# A nanobody against 5-carboxymethyl-2-hydroxymuconate Delta-isomerase

The target is 5-carboxymethyl-2-hydroxymuconate Delta-isomerase from Betaproteobacteria.

Target sequence: MPHLIVEYSENLTQFDPSACLAAANVALVASGHFEEVDVKSRAHCISTFRIGEQPNGRAFVAARLFILSGRSLQIKQDLSLRILQTLQEQVPSGTGMATQISVEVVDIDRGCYAKVVVEG

Starting nanobody, numbered sequentially rather than by an antibody scheme: QVQLQESGGGLVQAGGSLRLSCAASGSTDNIRLTGWYRQAPGKQRELLASIIIYGNASYADSVKDRFTISRDNAKNTVYLQINSLKPEDTAVYYCNSIVLQSDGDYKFYWGQGTQVTVSS

The predicted pose of the binder on its target:
């Protein structure tokens, strides 16, 4: 733990998901709440989507950060804002595409989480 | 509405120091995170440091030994102390604030920037 999942609409043609994940991992490590090697992130390009009732001109980037339960609300708010800052930097403005960017922090039940490291 | 004004830039010799200021005015009570960025000609804008109003500061690895971000709540001002300056630190330095709106969304406000020029 943690896991960051970024979903983005495919009409964001100038969005670089690889650069976004690299920047997000740097921000998460810099937060001081995680071991560097434990931060895992991935992105999914979403080809089928709708935002409201219009078919065009609208886009989204939606991130979910999964963490083990037990952190304070203040720490979770800090993490969400740092990720939001990162995502905003990665989505170009002034392209004519109205983009909604959201972040949520999701607690994973510590009692139901299992992990092992397999040596390389 | 939040307005940000950077100051404190200028010409400095390598090895020198500057203190940059980001003064906020307007509806400043809802500022949640302020970051310092720089952009050199022909390069992408990069995040250097950020500070959450109720949390810790974070830094990019490239500057964490030389730069310090701090906040003076009485003056609604965020500072970036930039030490041991090198010619490659030459850039326009910007501040950006993430501000909670009454509808629950966030807006990003940018300053106009302050030039830092480091001579060899």
């Amino acid at each position: 733990m943690p896991h960051l999942i970024v979903e983005y609409s495919e009409n964001l043609t100038q969005f670089d998901p690889s650069a976004c994940l690299a920047a997000a991992n740097v921000a998460l490590v810099a937060s001081g709440h995680f071991e560097e090697v434990d931060v895992k992130s991935r992105a999914h390009c979403i080809s089928t989507f709708r935002i409201g009732e219009q078919p065009n001109g609208r886009a989204f980037v939606a991130a979910r950060l999964f963490i083990l339960s037990g952190r304070s609300l203040q720490i979770k708010q800090d993490l969400s804002l740092r990720i939001l800052q990162t995502l905003q930097e990665q989505v170009p403005s002034g392209t004519g595409m109205a983009t909604q960017i959201s972040v949520e922090v999701v607690d994973i039940d510590r009692g139901c989480y299992a992990k092992v490291v397999v040596e390389g | 509405q939040v307005q940000l004004q950077e100051s404190g830039g200028g010409l400095v010799q390598a090895g020198g120091s500057l203190r940059l200021s980001c003064a906020a005015s307007g509806s400043t009570d809802n500022i949640r995170l302020t970051g310092w960025y720089r952009q050199a000609p022909g390069k992408q804008r990069e995040l250097l440091a950020s500070i959450i109003i109720y949390g810790n500061a974070s830094y990019a690895d490239s500057v964490k030994d030389r730069f310090t971000i701090s906040r003076d709540n009485a003056k609604n001002t965020v500072y970036l102390q930039i030490n041991s300056l090198k010619p490659e630190d030459t850039a326009v330095y910007y501040c950006n604030s993430i501000v909670l709106q009454s509808d629950g969304d966030y807006k990003f406000y940018w300053g106009q920037g302050t030039q830092v020029t480091v001579s060899s």

All structures and binding outcomes here are computed predictions, not measurements.

## The CDR loops along the target helix

The first design modifies the binder through I53D+N56H, and its predicted affinity holds about steady. Binder position 53 has no lasting contact as either Ile or Asp. Binder Asn56 only grazes target Arg82, whereas His56 hydrogen-bonds to target Asp78 and makes a backbone hydrogen bond with Arg82. These bonds bring no clear gain, perhaps because they merely replace bonds to water. The starting nanobody remains the current lead.

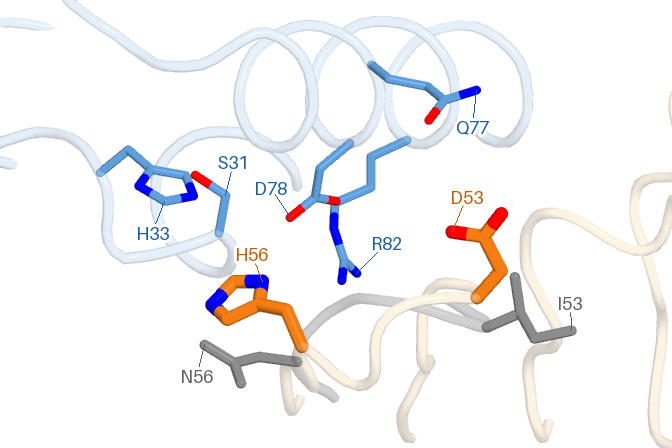
N56H and I53D, with old side chains in gray, new ones in orange, and target Ser31, His33, Gln77, Asp78 and Arg82 in blue. These views use one predicted model apiece and draw its polar contacts as dashes; the text goes by what most predictions agree on, which may be fewer bonds.

Introducing S50Y+Y106N is predicted to lower binding sharply. In the current lead, Ser50 hydrogen-bonds to target Arg82, and Tyr106 lies against target Leu81 and Leu84. The variant cannot be placed reliably, so I can only infer that a ring crowds the serine's site, or that Asn covers the leucines poorly.

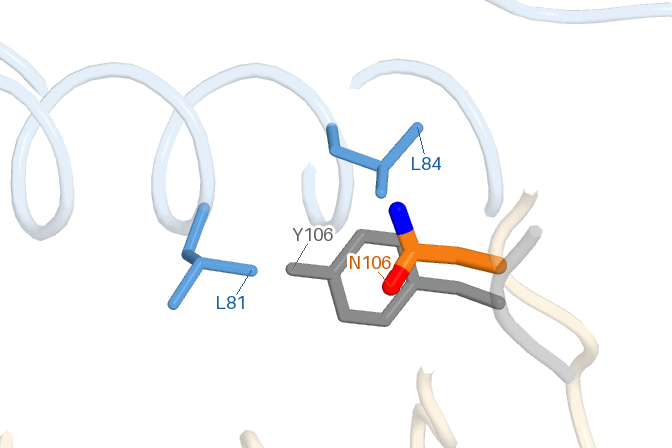
Y106N beside target Leu81 and Leu84.

Computed affinity following I52L+S58M stays about level with the current lead. Binder Leu52 keeps the isoleucine's contact with target Asp78 and adds Arg82. Binder Met58 still touches target Ala30, but trades the serine's hydrogen bond to Arg82 for packing against target Ala27 and Arg82. The exchange seems roughly even, and neither edit is kept.

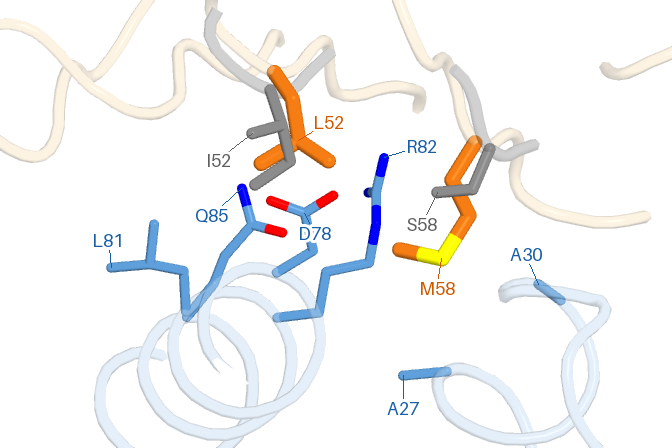
S58M and I52L with target Ala27, Ala30, Asp78, Leu81, Arg82 and Gln85.

With R32F+L33I+Y54L applied, binding is expected to be greatly reduced. Beforehand, binder Arg32 brushes target Leu81, binder Leu33 rests on that same leucine, and binder Tyr54 meets target Gln74. No dependable complex emerges afterwards, so the lost charge, altered branching and missing tyrosine ring all remain suspects.

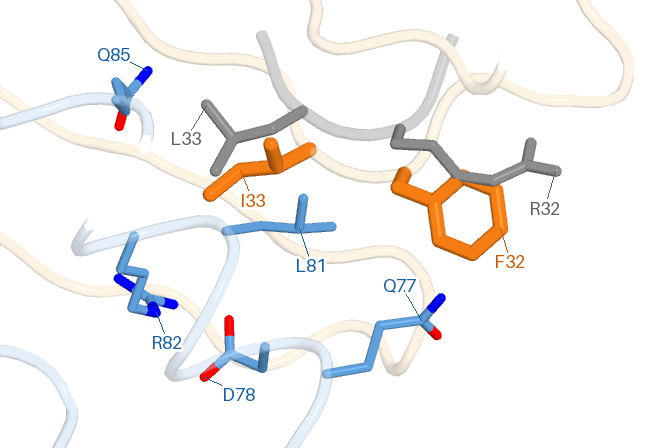
L33I and R32F near target Gln77, Asp78, Leu81, Arg82 and Gln85.

The binder is next modified through S58P+F108Y, and its predicted affinity falls steeply. Proline cannot reproduce the hydrogen bond from binder Ser58 to target Arg82, and it constrains the backbone. Tyrosine adds a hydroxyl where binder Phe108 sits against target Leu84 and Gln88. Either could be costly, but the new arrangement is too uncertain to tell.

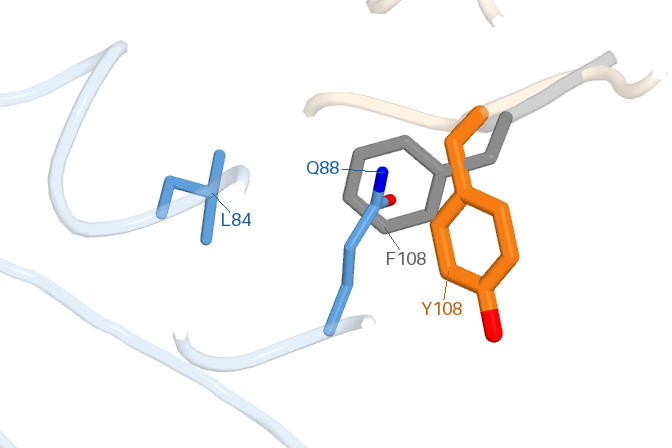
F108Y beside target Leu84 and Gln88.

Introducing A57G+F108L lowers modelled binding by a wide margin, again leaving the binder's placement unresolved. Binder Ala57 hardly reaches target Arg82, though glycine could loosen the local backbone. Leucine keeps binder position 108 hydrophobic but lacks the flat face that Phe offers target Leu84 and Gln88.

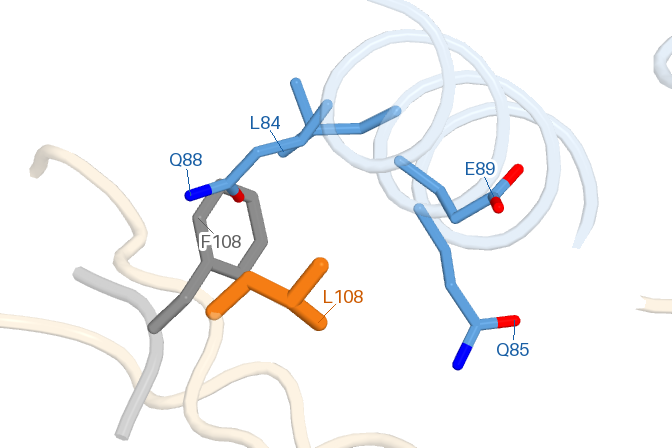
F108L with target Leu84, Gln85, Gln88 and Glu89.

## Binder position 33 and the surface around target Asp78

Predicted affinity following L33H+F108N decreases greatly against the current lead, still the starting nanobody. Both edits put polar groups where the binder had hydrophobic contacts, with target Leu81 and Leu84 respectively. Poorer cover for those leucines is plausible, although there is no trustworthy structure to check.

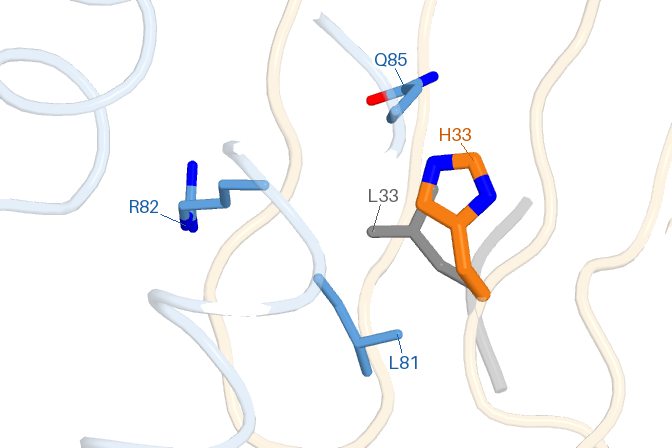
L33H near target Leu81, Arg82 and Gln85.

With L33W+I53D applied, predicted binding is enhanced, and this design becomes the current lead. Where binder Leu33 touched only target Leu81, Trp33 spreads across Asp78, Leu81 and Arg82 and hydrogen-bonds to Asp78. An indole suits such a mixed patch, combining a broad nonpolar face with an NH donor. Binder Asp53 only skims target Gln77, so I suspect the tryptophan matters more, though it is not tested alone.

The whole nanobody also shifts. Its Arg45 gains a salt bridge to target Glu89 as its Tyr37 lets go of that residue, and its Leu47 moves from target Gln85 to Ala30 and Arg82.

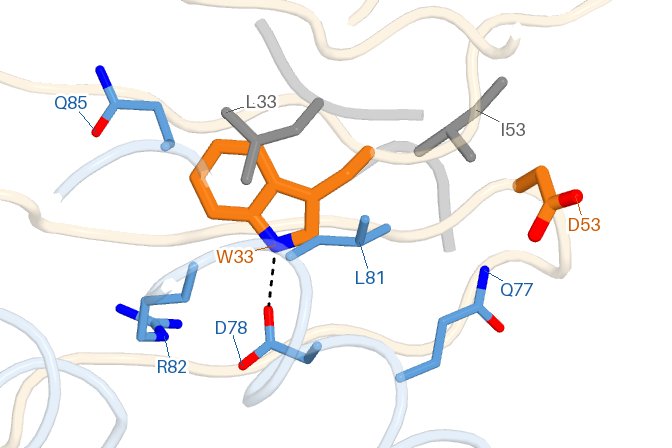
L33W and I53D with target Gln77, Asp78, Leu81, Arg82 and Gln85.

This lead is modified through W33H+I52T, and its computed affinity falls a long way. Binder His33 makes only glancing contact with the tryptophan's patch and has no hydrogen bond to target Asp78. Binder Thr52 retains Asp78 but loses the isoleucine's reach to target Gln74. The binder's Arg45 salt bridge goes too, and new contacts from its Tyr37 and Ser58 apparently cannot compensate.

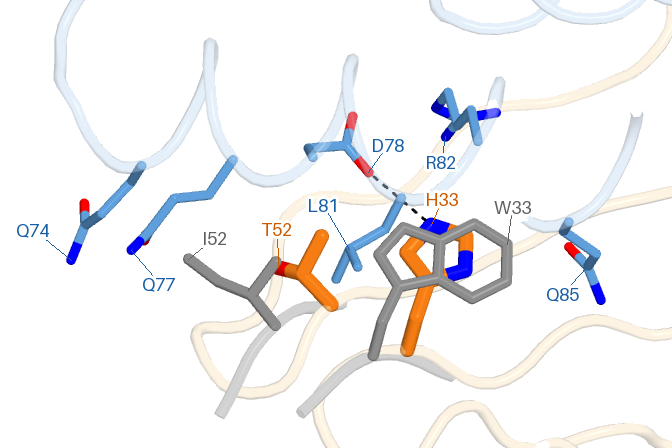
W33H and I52T with target Gln74, Gln77, Asp78, Leu81, Arg82 and Gln85.

Introducing Y54W+N56H+S58A raises predicted binding, and all three edits are carried forward. Binder Tyr54 had no stable contact after the shift, whereas Trp54 leans on target Gln74. Binder His56 keeps the asparagine's contact with Gln74 and adds target Ile75. Binder Ala58 gives up a hydrogen bond to target His33, while binder Ile52 now also reaches target Gln77. Fuller packing at this end of the helix may explain the gain, but no single edit can be credited.

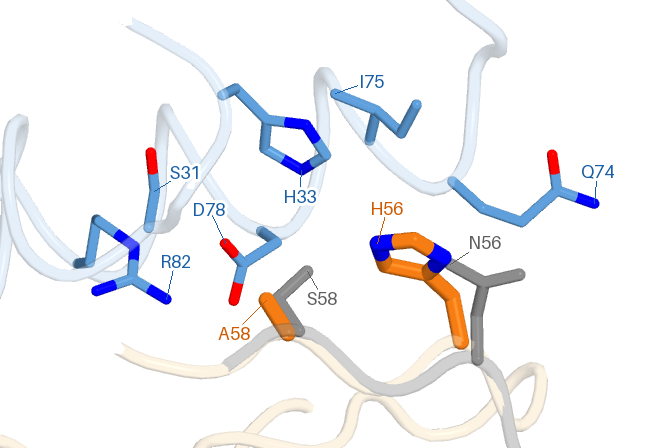
S58A and N56H with target Ser31, His33, Gln74, Ile75, Asp78 and Arg82.

Modelled affinity following W33Y+S50E+I52R decreases sharply from the current lead. The nanobody moves, and its Tyr33 bonds to target Gln85 instead of Asp78. Binder Ser50 had hydrogen-bonded to both target Asp78 and Arg82, while Glu50 scarcely meets Arg82. Binder Arg52 forms a salt bridge with Asp78 but lies close to the like charge of Arg82. With opposite target charges so near each other, a charged side chain probably struggles to satisfy one without repelling the other.

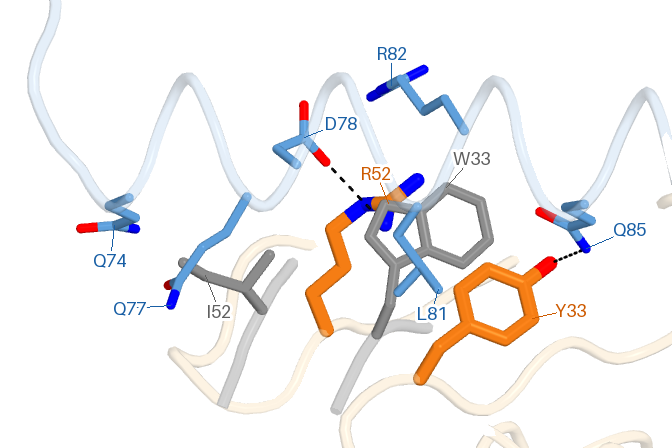
I52R and W33Y with target Gln74, Gln77, Asp78, Leu81, Arg82 and Gln85.

## The rim and centre of the interface

With Y59F+Y106L applied, binding is expected to be reduced. Binder position 59 stays in faint contact with target Ala30, Ser31 and Gly32 with or without its hydroxyl. Binder Leu106 holds target Leu84 but loses Leu81, and binder Ile98 slips off target Gln85. The shorter span at 106 looks the likelier cause.

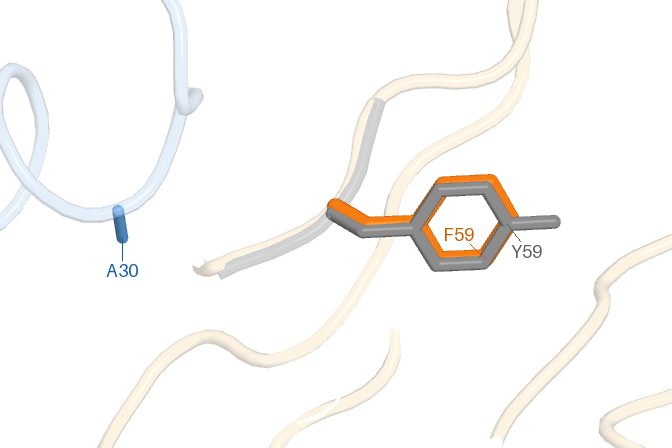
Y59F beside target Ala30.

The binder is then modified through N30G+W54G, and its predicted affinity rises, making this the current lead. Binder position 30 has no persistent contact before or after, and Gly54 keeps only a trace of the tryptophan's contact with target Gln74. The contacts do not explain this gain. Glycine might let the loops settle more comfortably, and the ring at 54 appears dispensable.

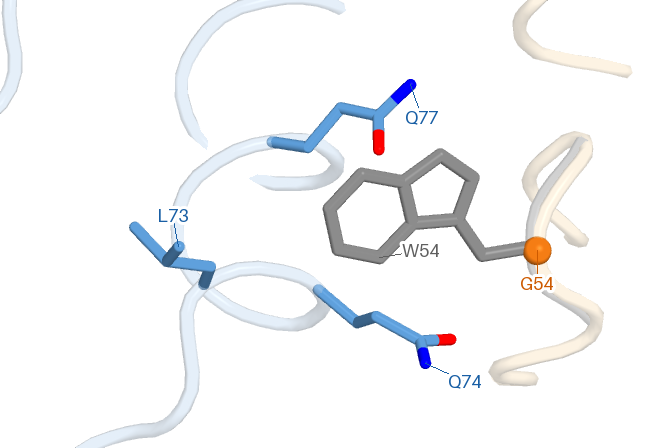
W54G near target Leu73, Gln74 and Gln77.

Introducing W33L+D53Y is predicted to lower binding severely. Binder Leu33 still meets target Leu81 and Arg82 but abandons Asp78, and binder Tyr53 loses the hydrogen bond that Asp53 by now makes to target Gln77. Binder Ser50 also loses its bond to Asp78. This fits a polar network organised around the indole, although the edit at 53 may share the blame.

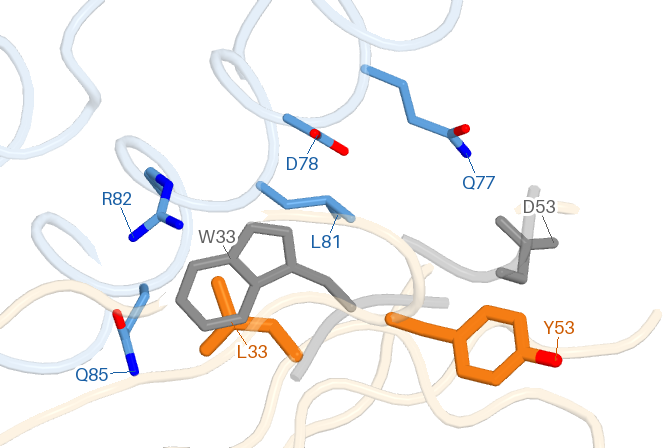
W33L and D53Y with target Gln77, Asp78, Leu81, Arg82 and Gln85.

## Binder Phe108 and the CDR2 strands

Computed affinity following S50K+F108I drops far below that of the current lead. Binder Lys50 replaces the serine's hydrogen bonds with a salt bridge to target Asp78, but sits near positive Arg82, and binder Trp33 loses its hold on Asp78. Binder Ile108 keeps target Gln85 and Gln88 but no longer reaches Leu84. Both the charged patch and the hydrophobic one seem to suffer.

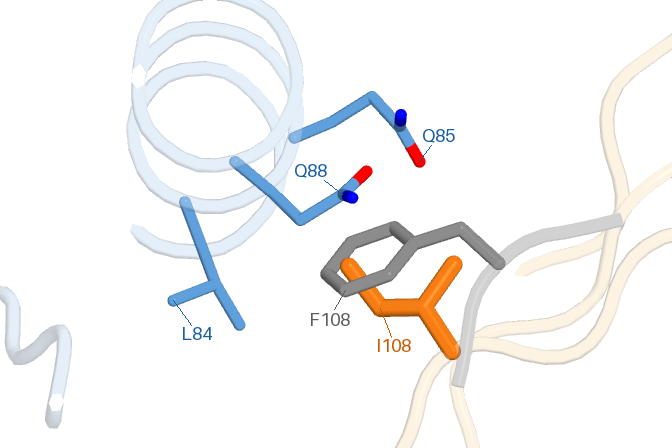
F108I with target Leu84, Gln85 and Gln88.

With Y59S+F108I applied, predicted binding is reduced. Binder Ile108 again misses target Leu84, and binder Ser59 lacks the backbone-to-backbone hydrogen bond that Tyr59 now makes with target Gly32. The loss is smaller than in the previous design, which shares F108I, suggesting that Lys50 carried a cost of its own.

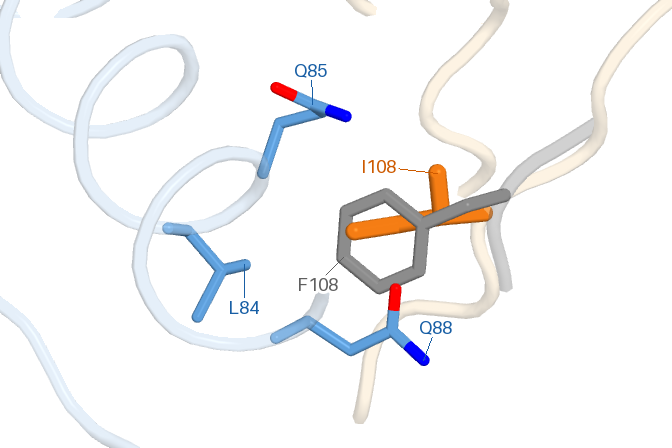
F108I beside target Leu84, Gln85 and Gln88.

When the binder is modified through Y59N+F108W, its modelled affinity falls heavily. Binder Asn59 also loses the backbone bond to target Gly32. Despite its size, binder Trp108 keeps target Gln88 but loses Leu84 and Gln85, and contacts from binder Leu47, Asp53 and Ile98 disappear. Perhaps the larger ring cannot seat where Phe does.

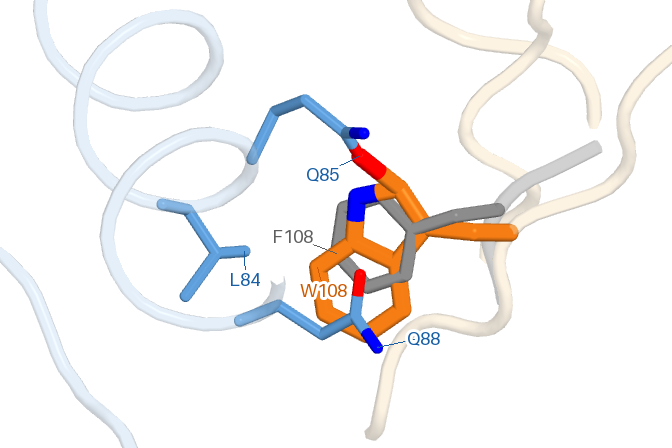
F108W with target Leu84, Gln85 and Gln88.

Introducing S50I+I52R+A58D is expected to lower binding greatly. The edits remove the binder's Ser50 hydroxyl, put a charge where its Ile52 lay along target Gln74, Gln77 and Asp78, and add another at 58, near Asp78 and Arg82. Crowding and mismatched charge are reasonable guesses, as no reliable bound structure results.

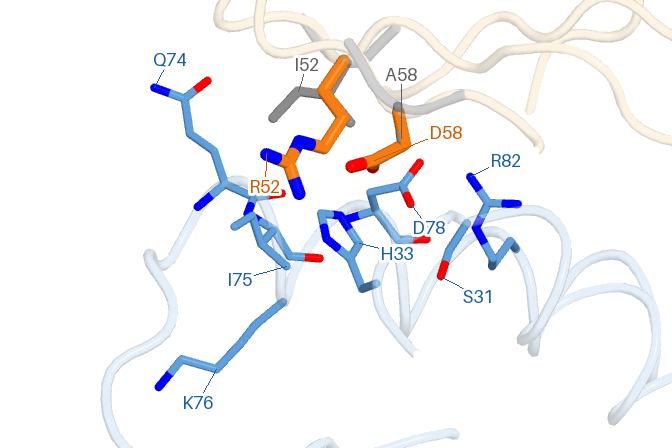
I52R and A58D laid onto the earlier design's pose, with target Ser31, His33, Gln74, Ile75, Lys76, Asp78 and Arg82.

## The whole interface

The best design overall carries N30G+L33W+I53D+Y54G+N56H+S58A. It is predicted to bind far better than the starting nanobody, with a confidently modelled interface.

Final sequence: QVQLQESGGGLVQAGGSLRLSCAASGSTDGIRWTGWYRQAPGKQRELLASIIDGGHAAYADSVKDRFTISRDNAKNTVYLQINSLKPEDTAVYYCNSIVLQSDGDYKFYWGQGTQVTVSS

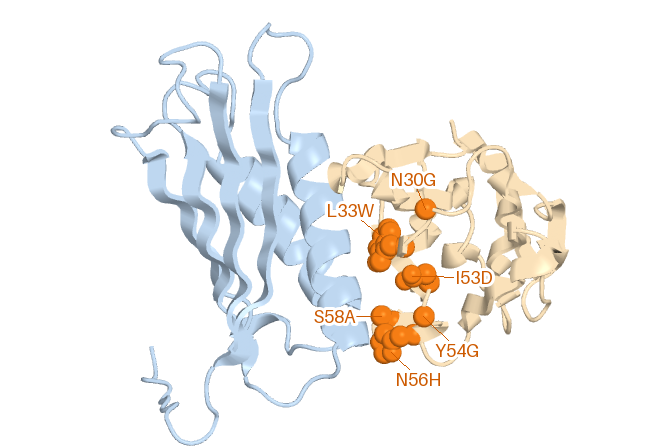
The final complex, with the target in pale blue, the binder in pale orange and side chains that differ from the start as orange spheres.

The predictions favor a binder that covers the target helix from Gln74 to Glu89. At its centre they favor binder Trp33, which both covers target Leu81 and bonds to Asp78, beside a small, neutral Ser50 that bridges target Asp78 and Arg82. Toward target Gln74, Ile75 and Gln77, the binder uses a hydrophobic Ile52, a hydrogen-bonding Asp53 and the ring of His56, with no need for bulk at 54.

Further along, the aromatic binder residues Tyr106 and Phe108, helped by Ile98, cover target Leu81, Leu84, Gln85 and Gln88. The binder's framework adds polar partners, Tyr37 for target Gln85 and Arg45 and Trp110 for target Glu89. The backbone of binder Tyr59 and Ala60 pairs with that of target Gly32 and Ala30.

The predictions disfavor charged or bulky residues at binder position 50, arginine at 52, smaller replacements for Trp33, and the substitutions tried at Tyr59, Tyr106 and Phe108. Each came alongside other edits, so these are trends rather than isolated effects. Around target Asp78 and Arg82 in particular, close packing with neutral hydrogen bonds fares better than an added salt bridge.